# Tuning a minibinder against a hemerythrin-like domain-containing protein

The target, a hemerythrin-like domain-containing protein: MDRNPLQGSVVPFAQRWHVIQEIDLIRLVQEHRRRLALCGQAEAMADALPDRPDASTMTLFLHALDTLVERGEQADGVYLEAMLSNGRADPLTDTLLDHVRHRHGADAAAARELVAAFAEADAFAAPETLGHMLRSFFNGCRRAVDFEQLAIIALAGHRLTPEARGLLVDALAGALYD

The starting minibinder: SKLTREEAEKMVENPLYEVFKRLAHMFADKGPPPYEDFKQSLLNLAEAKPELKDQILKIIKEVEKEEKAKKQ

Computed backbone of the complex, before any changes:
């Protein structure tokens, strides 16, 4: 009797990540673009205060905040950590990944505070306070995206295929320093 | 405004100076304990890869000089 084919679709992380291909970065770059789009929405909202956004704009914004909270508590950090650690820990990798985890927690906490603030009936009664919360949030999220992109270059830049390098270059050129 | 494509390619091509200096400044903006942790990680790297030591020490010196100048 032949042996049962193993569920061999899962490649060990260290073996999978020794060379980082474009497909390995696509999920992360798309998540970064979604976060930057959310930052743009938060900035536009802050700039329009004390005017309220329309209901559909508010609904989409709150949904995006909830999604950020859920994903900040899920596997995206684990995916990045597996890619960058390459199965071995060293002090530089640990320091950078600890900061990534801390920023994700801080950004999720700020998003939760915004959701709670918008749930109050008098949310727009203190537009300076709300504006400060929005600006703190989108500045923090933009810095987190910048940090993650720099961390990928610092820890894994030498492992990028030409196509993965091109994707990261495009992301940096579109987003990194706005 | 955004980085040009050429600037982004330079950062990816030569990360030690361009990227690590930016990371050091980002940690310095967080305050002394996060910066000191990152600095120690760079010093540990210099011990593990002595060929990088001169560049790492240069980065640390330049970042500390520039951060001190910001406070004046």

The site is largely helical. Target residues L92, L96, F147, L150, I153, V169 and L172 provide a hydrophobic surface, alongside the polar or charged H99, R143, D146 and R165. Binder helix 1 lies near V169, helix 2 crosses F147 and L150, and helix 3 meets L92. The binder has 72 residues, so every higher number belongs to the target.

All structures and shifts in binding here are computed predictions, with no measurement to confirm them. Each round makes one mutation in the template, the best design so far, and is judged against it.

## Round 1: E9D

Q: E9, in binder helix 1, rests against target V169. What does a shorter acid do?

A: The prediction hardly moves, and the template stands. D9 keeps V169 and forms a salt bridge and a backbone hydrogen bond with R165, which also pairs with binder E13. These additions bring no evident advantage.

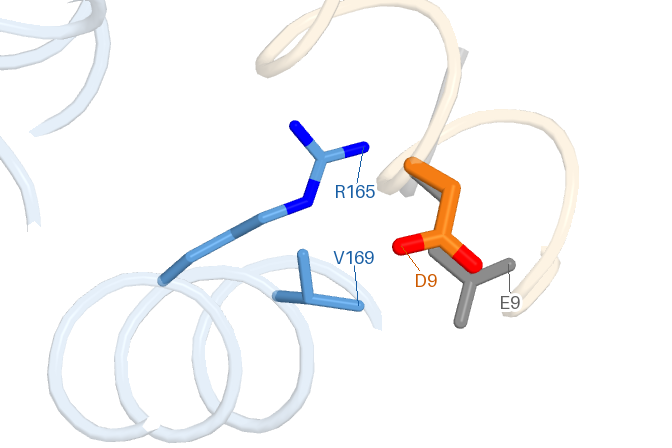
E9D beside target R165 and V169, with the old side chain gray, the new one orange and target residues blue. Dashes in these pictures mark polar contacts in a single prediction; the discussion ignores those that don't recur across predictions.

## Round 2: M11I

Q: M11, in helix 1, only grazes target L150 and I153. How does branched isoleucine compare?

A: The two are about level in the prediction, so methionine stays. I11 just brushes L150 and L172, probably too lightly to matter.

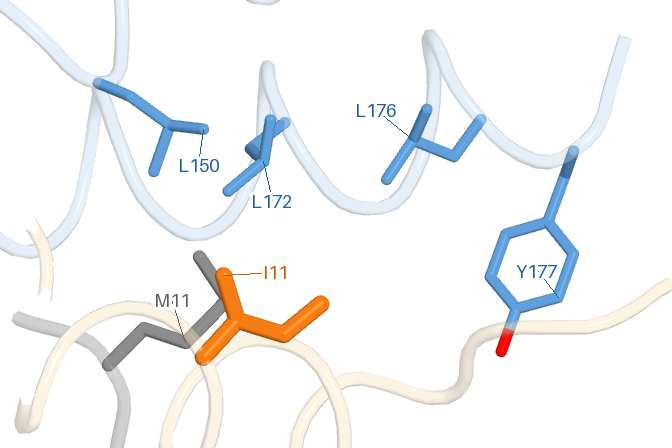
M11I with target L150, L172, L176 and Y177.

## Round 3: P15W

Q: P15, in helix 2, has only marginal contact with target I153. What happens with tryptophan?

A: The predicted effect is strongly negative, and the mutation is dropped. The variant cannot be placed reliably on the target, so contacts offer no explanation.

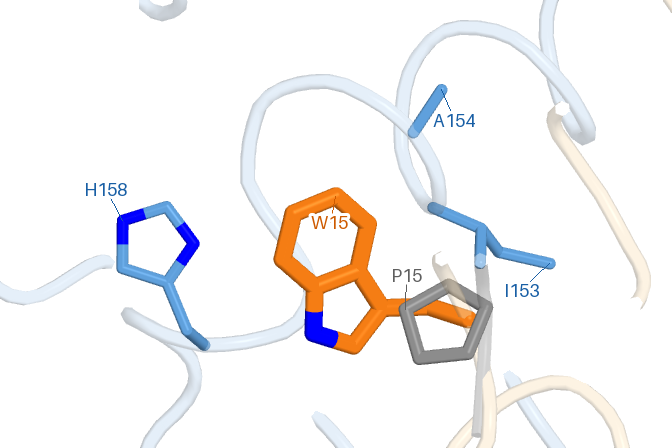
P15W with target I153, A154 and H158.

## Round 4: P15Y

Q: What if the same proline, at the edge of target I153, becomes tyrosine?

A: This variant comes out far behind in the prediction, and P15 remains. Its placement is again uncertain. Large rings may not fit here, or proline may help shape the backbone.

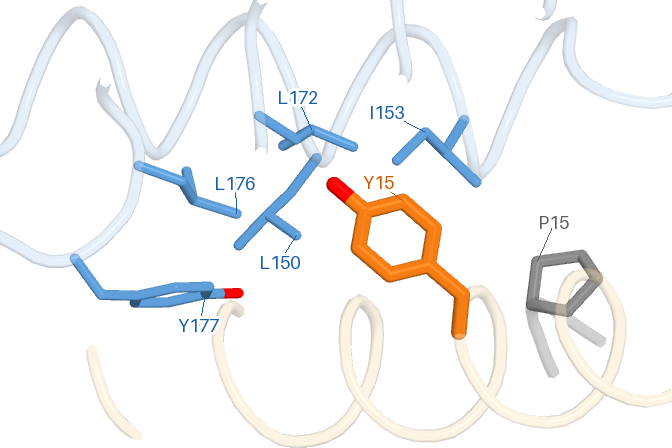
P15Y laid onto the template's pose, with target L150, I153, L172, L176 and Y177.

## Round 5: M26W

Q: M26, in helix 2, lies against target F147 and L150. How does tryptophan fare?

A: Predicted affinity is essentially unchanged, and so is the template. W26 keeps F147 and trades L150 for H99 and R103, perhaps an even exchange.

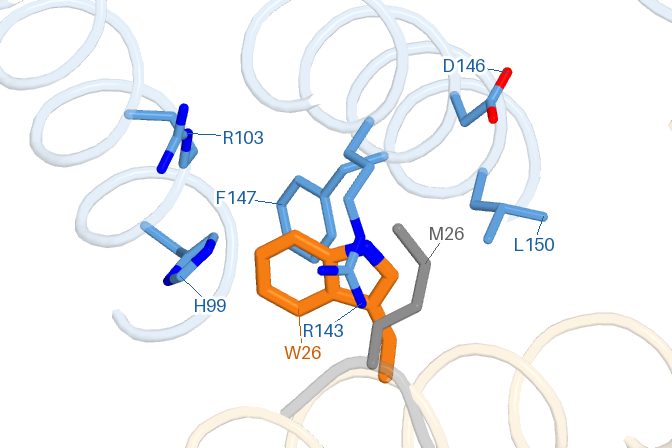
M26W among target H99, R103, F147 and L150.

## Round 6: F27V

Q: F27, in helix 2, touches target T95, L96, H99 and F147. What follows from a change to valine?

A: The predicted effect is neutral, and F27 is retained. V27 reaches only H99 and F147, while binder M26 picks up R143. The full ring appears dispensable in this setting.

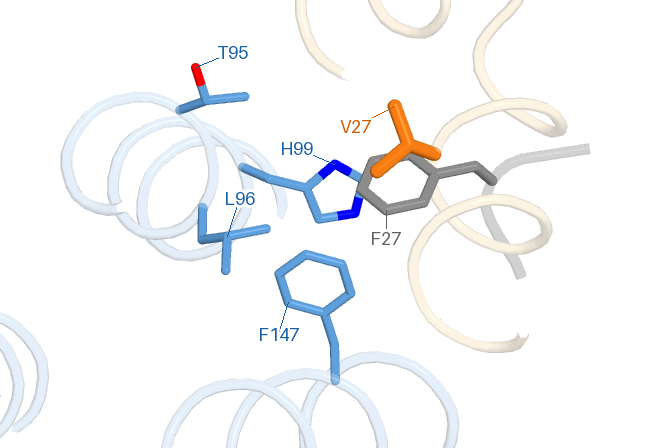
F27V facing target T95, L96, H99 and F147.

## Round 7: K30E

Q: K30, in helix 2, leans on target H99. What does reversing its charge do?

A: The modelled interaction gets much stronger, and K30E enters the template. E30 still meets H99 and adds a salt bridge to R143. An acid probably suits this arginine-bearing patch, which would tend to repel lysine.

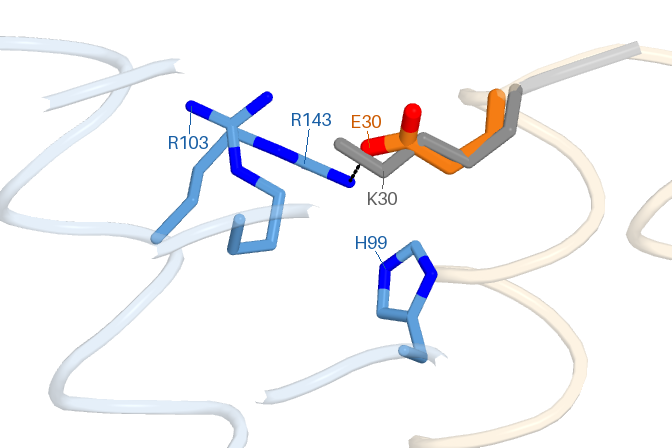
K30E near target H99, R103 and R143.

## Round 8: M26Y

Q: M26 now touches target R143 and F147, with a backbone hydrogen bond to R143. Does tyrosine make a difference?

A: Very little in the prediction, so it is not kept. Y26 holds both neighbors and hydrogen-bonds to H99, but binder F27 and F38 lose T95, possibly cancelling the gain.

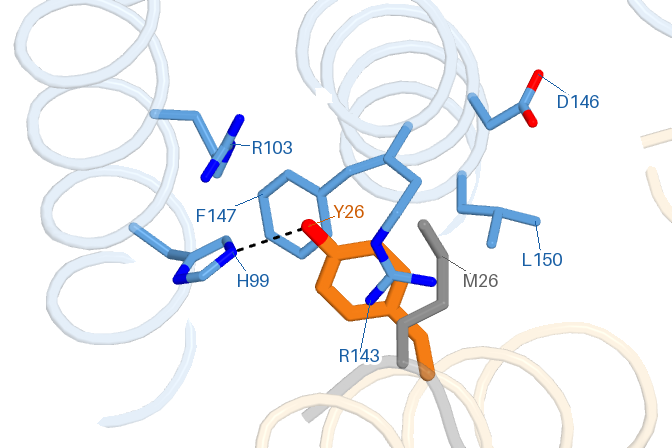
M26Y with target H99, R143 and F147.

## Round 9: M11L

Q: M11 still skims target L150 and I153. What about leucine?

A: The modelled interaction holds steady, and the template keeps M11. L11 makes only glancing contact with L150, I153 and L172. As with isoleucine, a similar hydrophobic residue seems interchangeable at this fringe.

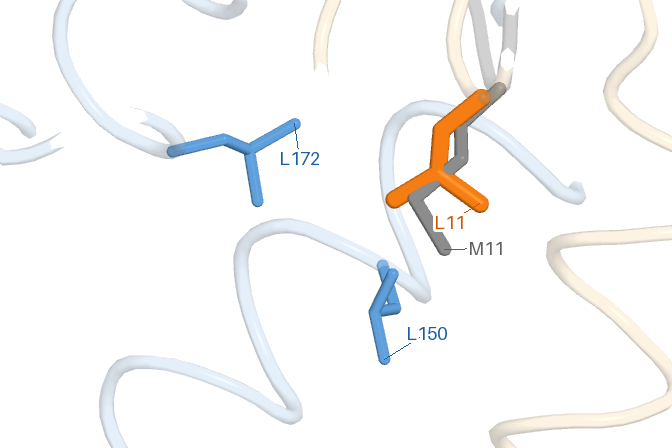
M11L beside target L150 and L172.

## Round 10: L3Y

Q: L3, in the binder's N-terminal loop, sits against target L172. What does tyrosine do there?

A: Predicted affinity increases, and L3Y is carried forward. Y3 keeps L172 while contacting and hydrogen-bonding to D146. Binder K2 forms a salt bridge with D146, M26 also touches that aspartate, and S1 hydrogen-bonds to the A173 backbone. A ring with a polar tip plausibly anchors the loop between hydrophobic and acidic surfaces.

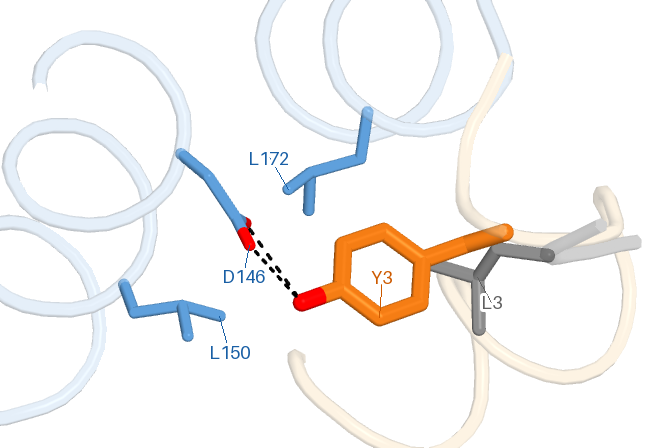
L3Y with target D146, L150 and L172.

## Round 11: E30D

Q: In the current template's model, E30 rests on target H99. Does the length of this acid matter?

A: The prediction is roughly a tie, leaving E30 in place. D30 hydrogen-bonds to H99 and forms a salt bridge with R143, suggesting that charge counts for more than reach.

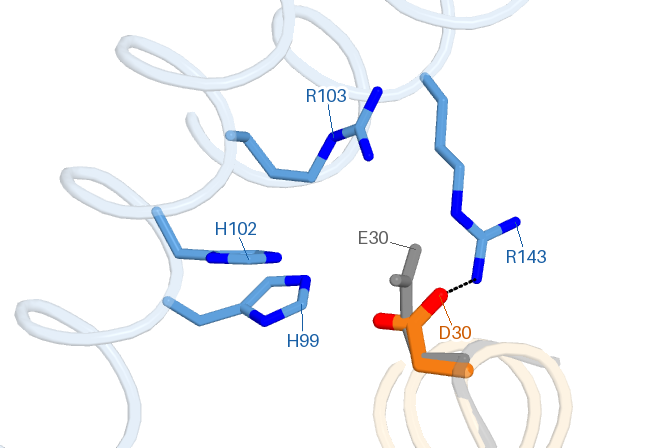
E30D near target H99, H102, R103 and R143.

## Round 12: V19M

Q: V19, in helix 2, sits among target L150, I153 and A154. How does the longer methionine compare?

A: Predicted affinity decreases sharply, so valine stays. M19 touches the same residues, which leaves the drop unexplained. One possibility is that the space suits only a compact side chain.

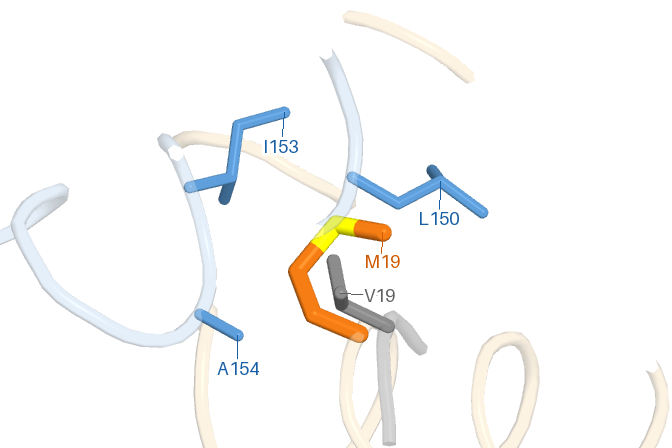
V19M against target L150, I153 and A154.

## Round 13: Y3E

Q: Y3 contacts target L172 and hydrogen-bonds to D146. What if it becomes glutamate?

A: The predicted effect is negative, and Y3 remains. E3 finds no stable partner. Binder T4 gains A173, but the S1 hydrogen bond and K2 salt bridge disappear. Losing the ring probably loosens the loop, and D146 may repel the new acid.

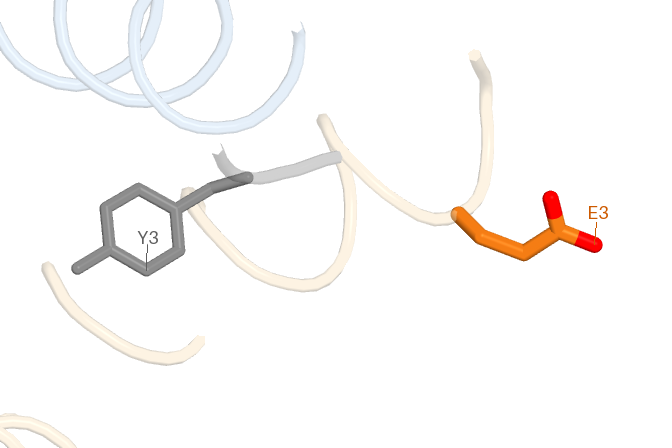
Y3E, with the earlier binder laid onto the new pose.

## Round 14: A8R

Q: A8, in helix 1, faces target V169 and L172. What is the effect of arginine?

A: The modelled interaction gets weaker, and alanine is kept. R8 touches V169, L172 and A173 and hydrogen-bonds to the V169 backbone. However, binder R5 loses V169, and S1 and S41 lose hydrogen bonds to the target backbone. The extra bulk may shift the binder.

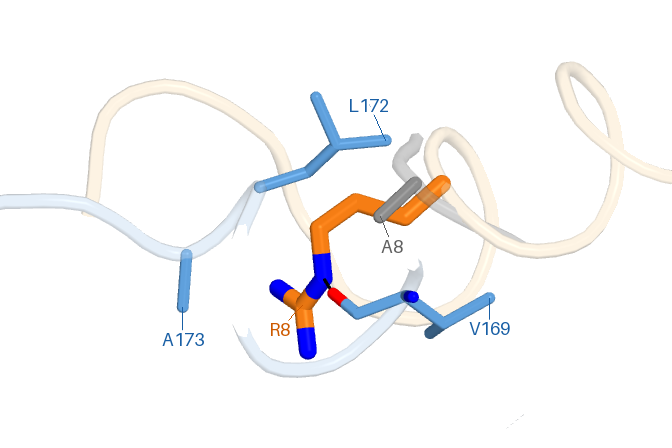
A8R beside target V169, L172 and A173.

## Round 15: V12F

Q: V12, in helix 1, meets target I153, R165 and V169. How does phenylalanine fare?

A: It comes out ahead in the prediction and joins the template. F12 keeps those partners and reaches L160 and L168, while binder M11 settles onto L150 and I153. Filling this hydrophobic space apparently outweighs the contacts lost at binder P15, F38 and S41.

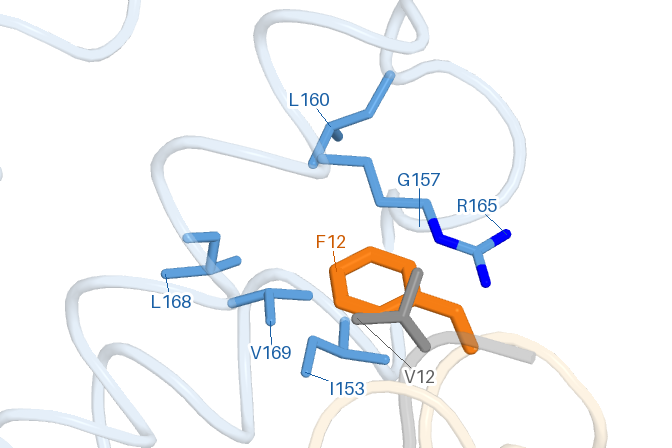
V12F among target I153, L160, R165, L168 and V169.

## Round 16: Y3I

Q: Y3 still spans target D146 and L172. What does isoleucine do in its place?

A: Predicted affinity decreases, so tyrosine stays. I3 scarcely reaches L172 and A173, S1 loses its hydrogen bond, and K2 no longer rests against D146. Hydrophobicity alone seems unable to replace tyrosine's reach and hydroxyl.

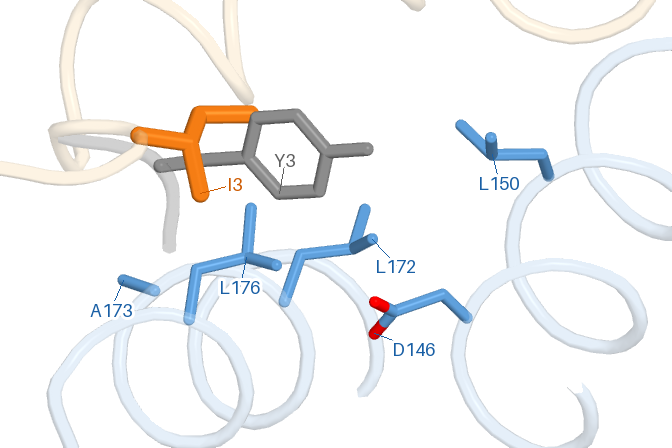
Y3I with target D146, L150, L172 and A173.

## Round 17: M26W

Q: M26 now lies against target R143, D146 and F147. How does tryptophan behave in this setting?

A: The predicted effect is again neutral, and methionine remains. W26 contacts R103, R143 and F147, with backbone-mediated hydrogen bonding to R143. The position seems to accept large rings without profiting from them.

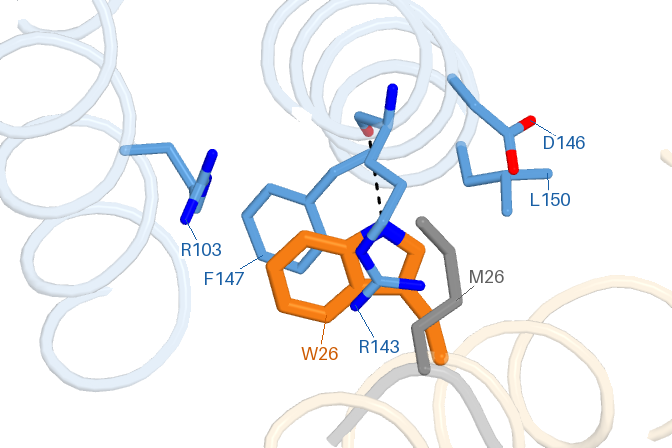
M26W near target R103, R143, D146 and F147.

## The resulting design

The best design of the series carries L3Y/V12F/K30E and comes out far ahead of the start in the prediction, with a confidently modelled interface.

Its sequence: SKYTREEAEKMFENPLYEVFKRLAHMFADEGPPPYEDFKQSLLNLAEAKPELKDQILKIIKEVEKEEKAKKQ

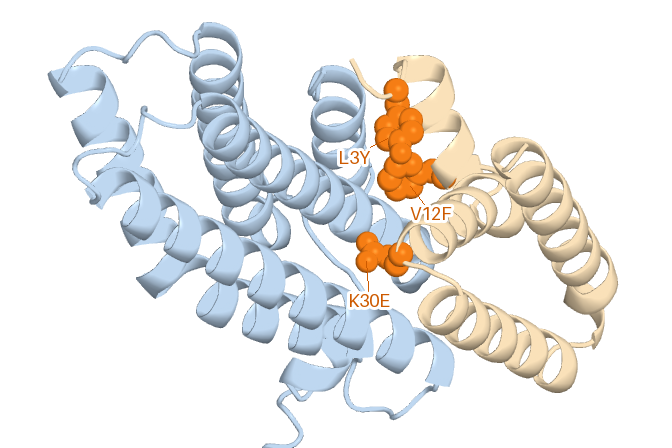
The final complex, with the target pale blue, the binder pale orange and side chains that differ from the start as orange spheres.

## What this target wants from a binder

The predictions favor an acid at binder position 30 near target R143, where glutamate and aspartate do about equally well. They also favor tyrosine at 3, linking target D146 and L172, and phenylalanine at 12, reaching L160 and L168. Binder V19, F20, L23 and F38 supply further hydrophobic contact in the model, although the last three are never varied. Positions 9, 11, 26 and 27 tolerate the substitutions tried.

The predictions disfavor lysine at 30, glutamate or isoleucine at 3, arginine at 8, and especially methionine at 19 or a large ring in place of P15. Added bulk is expected to help where it reaches a matching surface, while positions 8, 15 and 19 look best kept compact.